# Side-chain changes in a nanobody directed at divalent cation tolerance protein

The target, divalent cation tolerance protein, has the sequence: MSGGGCGMTRAIVVQTATALLEEAERIAQALLEEGLAACVQITPIRSRYVWKGRIERQDEHLLLIKTREDLFESVHGRILALHGYEQPEVIALPVSDGDPGYLAWIAEVTRRRD

The starting binder is a 124-residue nanobody: EVQLLESGGGEVQPGGSLRLSCAASGFTYDKYKESWYRQAPGKQREWVSTITSDGRTYYAESVKGRFTISRDNAKNTLYLQMSSLRAEDTAVYYCAKKPVLDRPGQNGEPILYWGQGTLVTVKP

A model of the two together, with the target as the first chain:
Amino acid sequence: MSGGGCGMTRAIVVQTATALLEEAERIAQALLEEGLAACVQITPIRSRYVWKGRIERQDEHLLLIKTREDLFESVHGRILALHGYEQPEVIALPVSDGDPGYLAWIAEVTRRRD
Amino acid sequence: EVQLLESGGGEVQPGGSLRLSCAASGFTYDKYKESWYRQAPGKQREWVSTITSDGRTYYAESVKGRFTISRDNAKNTLYLQMSSLRAEDTAVYYCAKKPVLDRPGQNGEPILYWGQGTLVTVKP
């Protein structure tokens, strides 16, 4: 393509965490089926956090969701529909660089409509 | 206990509008997330929209800009205003409620409460 193009959508990684693996898998399945994510990686984590003045511990499941920046609002809303918490962790990390073929694949897979 | 009744479905021309309502009663929790889903013939049920207990709204990409979710807390009624309707919007529409869990790490995801559905048909 010529060097004058624009409109490239930046990839992001959206993070959220759930207490149960089954919940993580339901969120991942929904996002993938609906074309809202190209890939969801799920990993067990140990969390420490402050809750009502105490430091709590929880085994959780972290989701790393590969998608386009312009889909964040839809991804966020879909997570909220399935997540048990009113205000779960849902944050986006911009992909500053990456393999061009991999980044192109993220954009291609998340353009599907059904 | 919790009962959800959808109404407002019917036949409409392409480009038309409809407003769906979901009347609710029998609540046993303080806070709920409320959603609309739809199921077209031969397809799986798909998420359409959610409103959080504090009023934030979210939409599936396929309906963004055309559908608006809202609620009237005094009437315990959830609404879906649909405009610019297309043939692919033909489906049975369901409302759903999910109780809100109020602490991190809380187990036991509550069951989604579902209505019986209302049919929306957009003529070809």

The site combines a helical stretch of the target, from Ser74 to Leu82, with the following loop, His83 to Glu86. Strand residues Tyr49, Trp51 and Glu56 and a charged helical patch at Glu22, Glu23 and Arg26 extend it. Numbering is sequential along each chain and follows no antibody scheme.

All structures and binding effects here are predictions, as none of these nanobodies was made or assayed. Each candidate derives from, and is compared with, the best design so far, called the parent.

## Lys33His

In CDR1, Lys33 hydrogen-bonds to the target backbone at Leu80, His83 and Tyr85. With histidine here, the candidate ranks far higher and becomes the parent. His33 lies against target Leu80 and Glu86 and bonds to the latter's backbone. Binder Lys31 gains a salt bridge to that glutamate, while binder Asp54 loses both a backbone bond and a like-charge approach to it. Better accommodation of Glu86 probably underlies the gain.

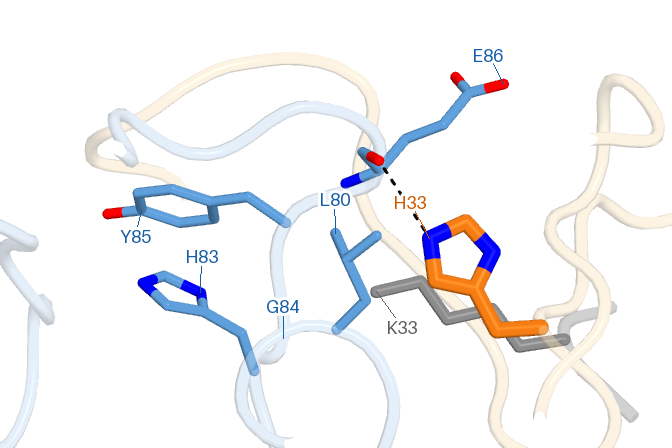
Lys33His, with the old side chain gray, the new one orange, and target Leu80 and His83 to Glu86 blue. The close-ups each come from a single predicted structure, whose polar contacts are dashed; the text follows the consensus of the predictions, so the two can differ.

## Leu112Ile

Leu112, in CDR3, has no persistent contact with the target. Its isomer isoleucine scores above the parent and is kept. Ile112 only grazes target Ala81 and Leu82, while binder Leu101 settles against target Tyr85 and binder Lys98 stops packing against target His83. The benefit may be indirect, through the shape of the loop.

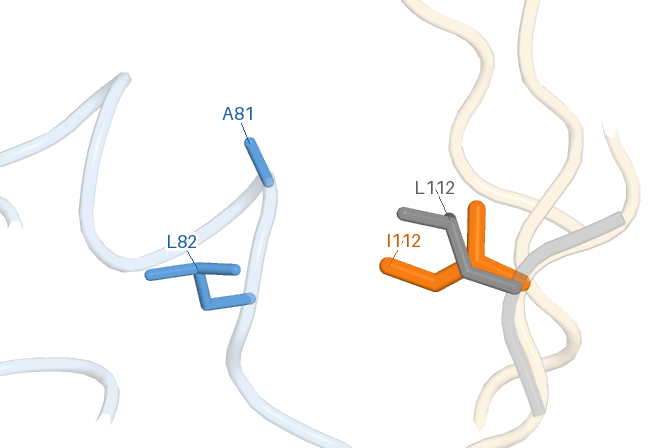
Leu112Ile beside target Ala81 and Leu82.

## Thr52Phe

Phenylalanine replaces CDR2 Thr52, which lightly brushes target Leu80. The candidate ranks far worse. No reliable binding geometry emerges, possibly because the ring needs more room than this position offers.

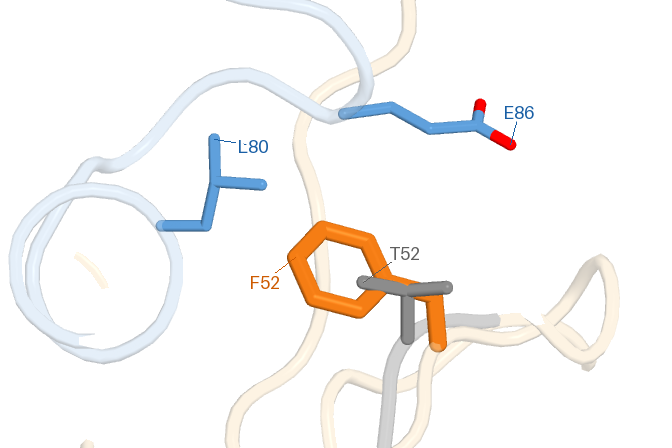
Thr52Phe with target Leu80 and Glu86.

## Leu101Val

Leu101 of CDR3 pairs its backbone with those of target Gly84 and Glu86 and rests on Tyr85. Shortening it to valine leaves the ranking about level, and the parent stands. Valine retains these contacts, suggesting that the main chain does much of the work.

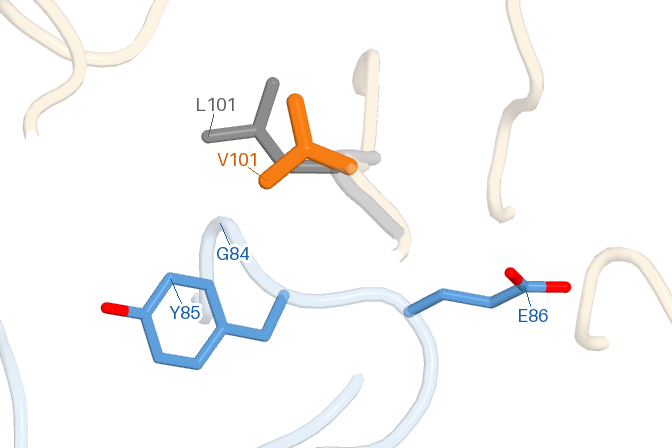
Leu101Val alongside target Gly84, Tyr85 and Glu86.

## His33Lys

Binder His33, which engages target Leu80 and Glu86, reverts to lysine. Predicted affinity decreases sharply, so histidine stays. Lysine recovers its original hydrogen bonds, but the histidine's contacts with Glu86 disappear, as does the packing of binder Lys31 there. This again points to the value of holding Glu86.

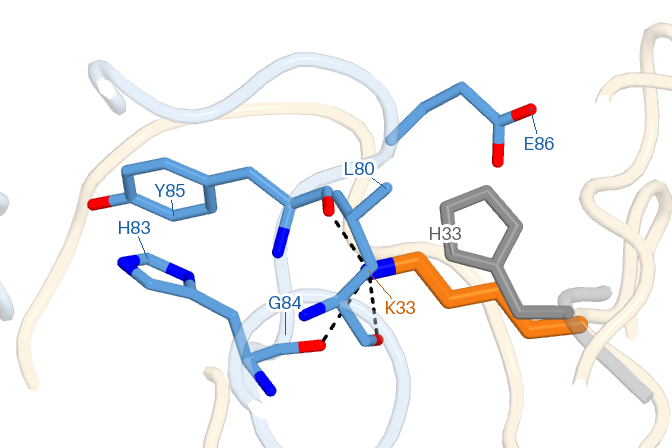
His33Lys with target Leu80 and His83 to Glu86.

## Tyr58Trp, Val100His, Arg103Phe and Pro104Phe

In CDR2, Tyr58, which covers target His76, Gly77 and Leu80, becomes tryptophan. In CDR3, histidine replaces Val100, next to target Tyr85 and Glu86, and phenylalanines replace Arg103 and Pro104, which between them contact target Tyr49, Trp51 and Glu56. The candidate scores far below the parent and cannot be placed with confidence. Added bulk is a plausible cause, but no single change can be blamed.

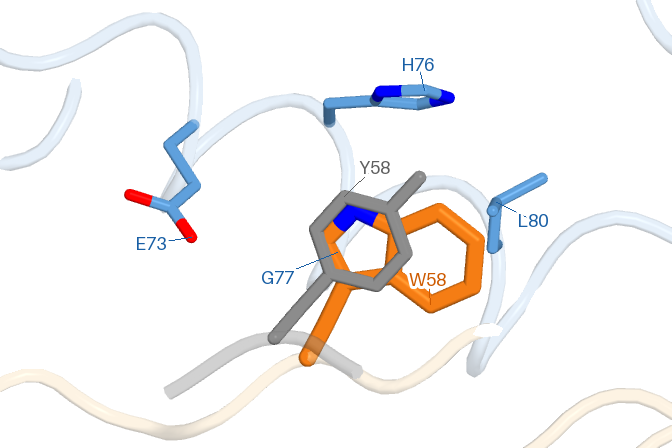
Tyr58Trp near target Glu73, His76, Gly77 and Leu80.

## His33Asp, Tyr59Gln, Pro104Tyr and Gly108Ala

These changes alter His33, against target Leu80 and Glu86; Tyr59 and Pro104, whose backbones bond to target Ser74 and Tyr49 respectively; and Gly108, which skims target Leu20. Together they greatly underperform in silico, giving no dependable complex. Aspartate could be repelled by Glu86, although its effect is not isolated.

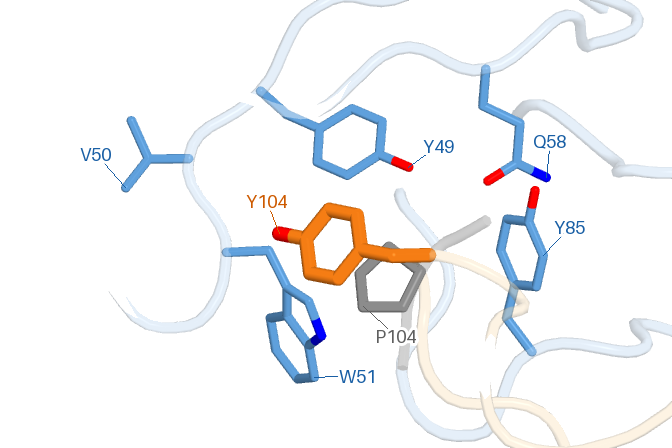
Pro104Tyr among target Tyr49, Trp51, Gln58 and Tyr85.

## Gly105Glu

The backbone of CDR3 Gly105 hydrogen-bonds to target Gln58 and Tyr85. Glutamate here ranks about the same and is not adopted. Those bonds fade to light contact and binder Leu101 leaves Tyr85, while binder Pro110 meets target Gly84. The lost interactions seem dispensable or compensated.

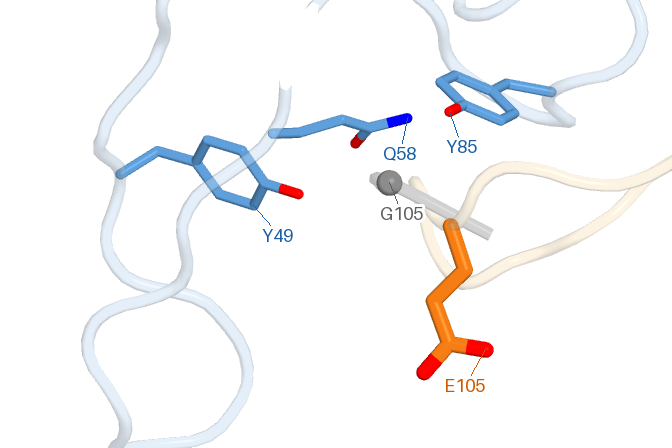
Gly105Glu with target Tyr49, Gln58 and Tyr85.

## Val100Ile

Isoleucine adds one carbon to binder Val100, which nestles against target Tyr85 and Glu86. The candidate ranks far lower. Ile100 keeps only the Glu86 contact, binder His33 loses its hold on that residue, and binder Leu101 comes off Tyr85. The space appears so closely fitted that a small enlargement disturbs the neighbours.

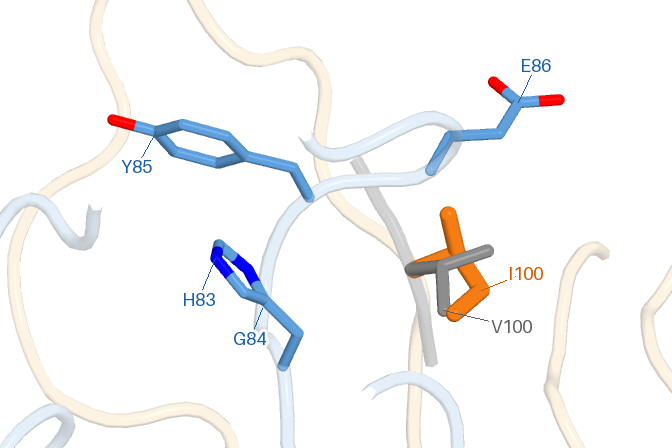
Val100Ile beside target His83 to Glu86.

## Asp102Tyr

Asp102 of CDR3, in marginal contact with target Trp51 and Glu86, becomes tyrosine. Predicted affinity decreases steeply. The ring does lie against Trp51, but binder Arg103 loses its salt bridge to target Glu56, and binder His33 its bond to Glu86. The new contact may come at the expense of the loop's wider fit.

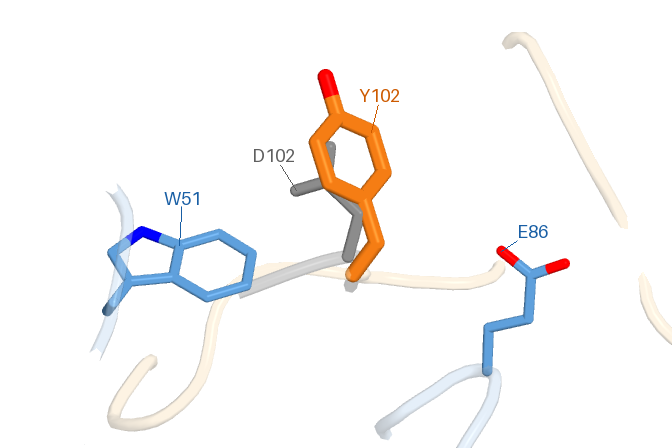
Asp102Tyr with target Trp51 and Glu86.

## Lys98Tyr

Lys98, in CDR3, runs across target Ala81 and Leu82 and hydrogen-bonds to the backbone of Leu80 and His83. The tyrosine candidate scores far below the parent, with no trustworthy placement. Lysine's ammonium group suits the exposed carbonyls at the end of a helix, a role that a neutral ring probably cannot fill.

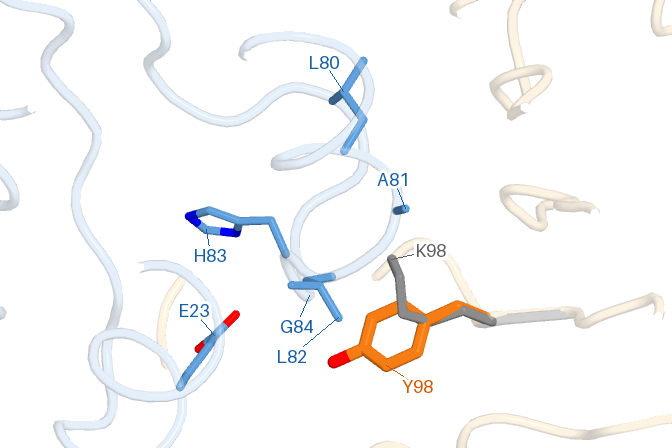
Lys98Tyr superimposed on the parent's pose, with target Glu23 and Leu80 to Gly84.

## Arg103Lys

Binder Arg103 leans on target Trp51 and forms a salt bridge with Glu56. Exchanging it for lysine gives a candidate that ranks worse. Both interactions survive, though binder Leu101 slips off target Tyr85. Since that also happens without penalty in Gly105Glu, the contacts do not clearly explain the result.

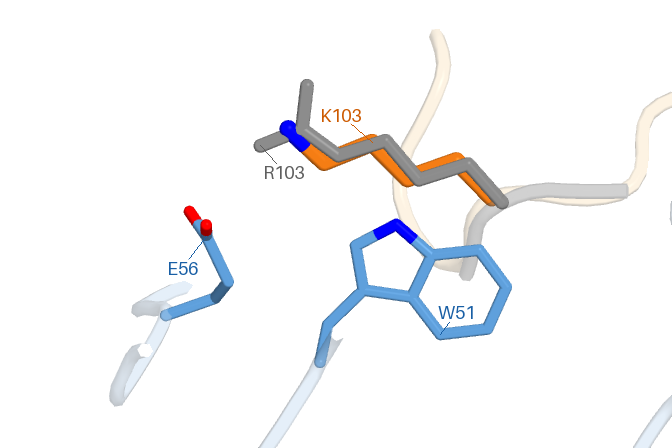
Arg103Lys beside target Trp51 and Glu56.

## Ser53Asp, Tyr58Trp, Lys98Glu and Glu109Asp

In the parent, Ser53 hydrogen-bonds to target Glu86, Tyr58 and Lys98 hold the target helix and its end, and Glu109 sits near target Glu22. Changed together, they give a far lower rank. The nanobody adopts a different pose: Glu98 pairs with target Arg26, Trp58 moves to target Arg78, Ala81 and Leu82, and neither aspartate makes lasting contact. Charge reversal at position 98 may contribute, but cannot be separated from the rest.

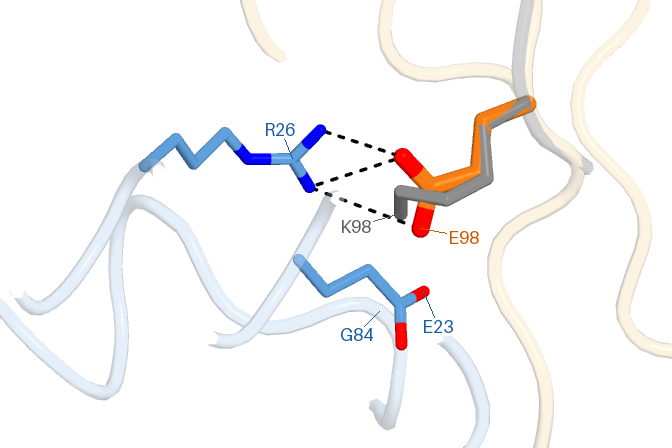
Lys98Glu with the parent overlaid on the new pose, near target Glu23, Arg26 and Gly84.

## Thr50Arg, Tyr58Trp, Val100Arg and Glu109Asp

Arginines replace CDR2 Thr50, which just reaches target Gly77 and Ala81, and Val100, against target Tyr85 and Glu86; Tyr58Trp and Glu109Asp recur. This candidate underperforms heavily in silico, and its binding mode is unresolved. Crowding is possible, though its source is uncertain.

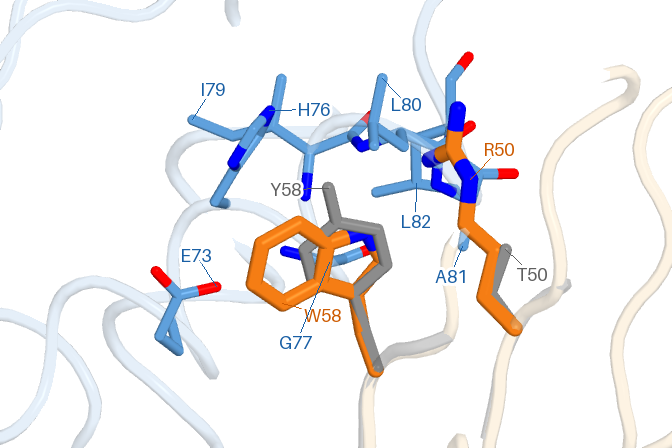
Tyr58Trp and Thr50Arg superimposed on the parent's pose, with target residues including His76, Gly77, Leu80 and Ala81.

## Asp54Ser, Leu101Val, Arg103Pro and Gly105Glu

Serine replaces CDR2 Asp54, which grazes target Gln87, and proline replaces Arg103, the partner of target Trp51 and Glu56. Leu101Val and Gly105Glu, both beside target Tyr85, return. Predicted affinity increases, and all four changes pass into the new parent.

Pro103 gives up the salt bridge and sits against target Tyr49 and Tyr85. Val101 keeps its backbone pairing, while Ser54 and Glu105 make no stable contact. Binder Asp102 now meets target Trp51, despite approaching Glu86, and binder Gln106 bonds to target Glu23. Proline may stiffen the loop against the aromatic surface, but the gain belongs to the combination, even though Leu101Val and Gly105Glu are neutral alone.

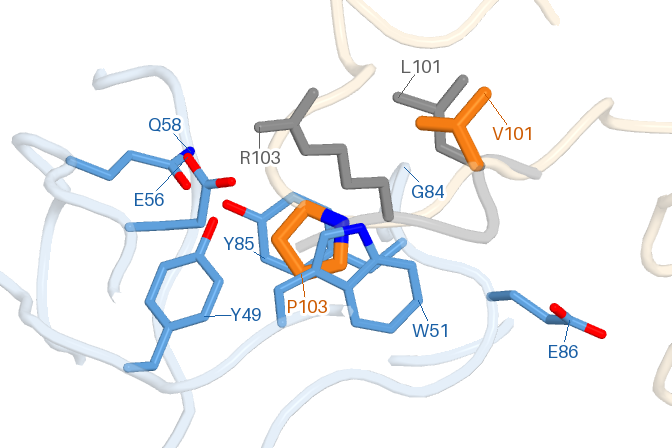
Arg103Pro and Leu101Val with target Tyr49, Trp51, Glu56 and Gly84 to Glu86.

## Lys98Val, Val100His, Asp102Ile and Pro103Phe

These CDR3 changes affect Lys98 at the end of the target helix, Val100 along target Gly84 to Glu86, Asp102 on target Trp51, and Pro103 on target Tyr49 and Tyr85. The candidate ranks far worse than the new parent. No credible complex results, perhaps because several anchors change at once.

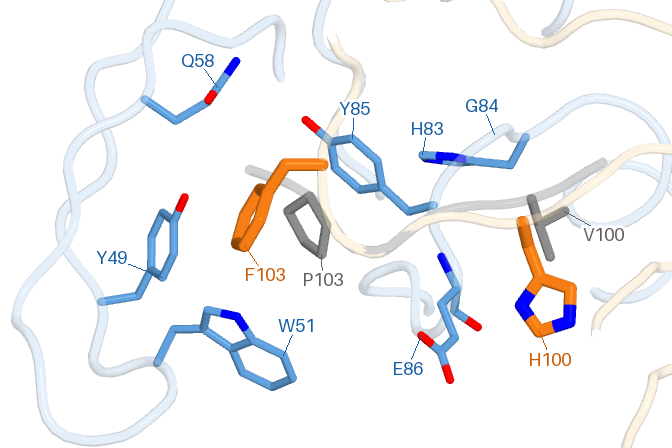
Pro103Phe and Val100His near target Tyr49, Trp51 and His83 to Glu86.

## Tyr59Phe, Val100Ile, Pro110Asp and Ile112Trp

Before these changes, Tyr59 bonds through its backbone to target Ser74, Val100 lines the target loop, Pro110 contacts target Glu23 and Gly84, and Ile112 brushes target Ala81 and Leu82. The combination scores far below the parent and has no reliable pose. Val100Ile is already costly alone in the previous parent, and aspartate near Glu23 could add repulsion.

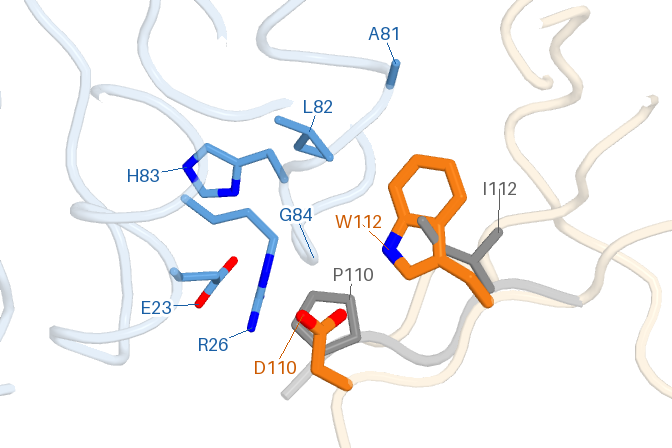
Pro110Asp and Ile112Trp superimposed on the parent's pose, with target Glu23, Arg26 and Ala81 to Gly84.

## Asp102Ile

Binder Asp102 touches target Trp51 and lies near the like-charged Glu86. With isoleucine instead, predicted affinity decreases greatly. The Trp51 contact persists, but binder Glu109 shifts from target Leu20 toward Arg26, and binder Pro110 loses target Glu23. Taken with Asp102Tyr, this suggests that aspartate supports the loop's conformation in a way that larger, more hydrophobic residues do not.

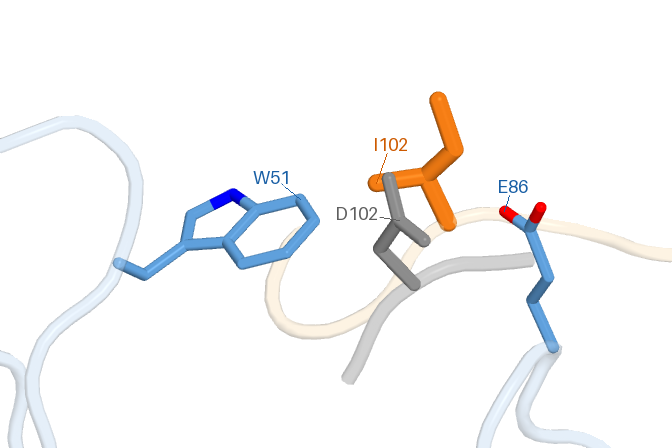
Asp102Ile with target Trp51 and Glu86.

## Tyr58Val

Valine replaces binder Tyr58, which spans target His76, Gly77 and Leu80. The candidate ranks far lower. Val58 no longer reaches His76, and binder Tyr59 and Glu61 lose their hydrogen bonds to target Ser74. The broad ring probably seats this side of the nanobody on the helix.

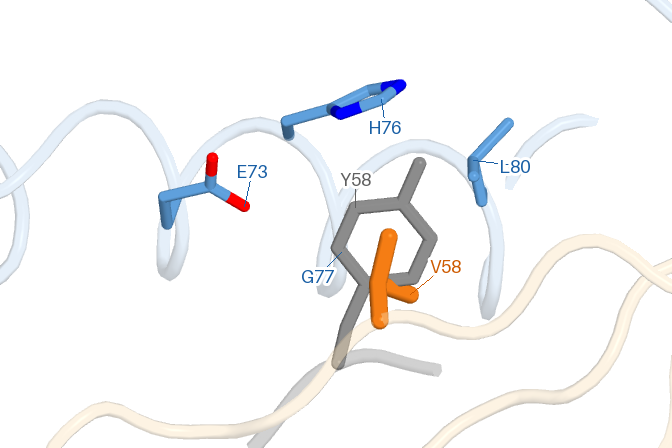
Tyr58Val near target Glu73, His76, Gly77 and Leu80.

## The resulting design and the target's preferences

The best design carries Lys33His, Asp54Ser, Leu101Val, Arg103Pro, Gly105Glu and Leu112Ile. It ranks far higher than the starting nanobody, and its interface is predicted with confidence.

Its sequence is: EVQLLESGGGEVQPGGSLRLSCAASGFTYDKYHESWYRQAPGKQREWVSTITSSGRTYYAESVKGRFTISRDNAKNTLYLQMSSLRAEDTAVYYCAKKPVVDPPEQNGEPIIYWGQGTLVTVKP

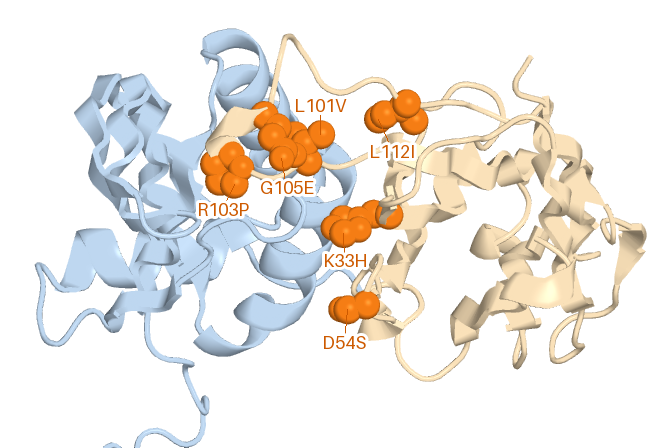
The final complex, with the target pale blue, the binder pale orange and the changed side chains as orange spheres.

The predictions favor a binder that surrounds target Glu86, using histidine at position 33 supported by Lys31 and Ser53. Along the same target loop, they favor valine at 100 and backbone pairing at 101, where leucine and valine both serve. On the target helix, the preferred binder residues are an aromatic Tyr58 and a Lys98 that reaches the terminal carbonyls, with isoleucine ahead of leucine at 112. Framework Tyr37, Trp47 and Glu61 also contact this helix but are never varied.

Against target Tyr49, Trp51 and Tyr85, the best-ranked arrangement is binder Asp102 followed by prolines at 103 and 104, which does without a salt bridge to target Glu56. The predictions disfavor added bulk at binder positions 52 and 100, a small side chain at 58, an aromatic ring at 98, and hydrophobic replacements at 102, even when these remove an apparent charge conflict.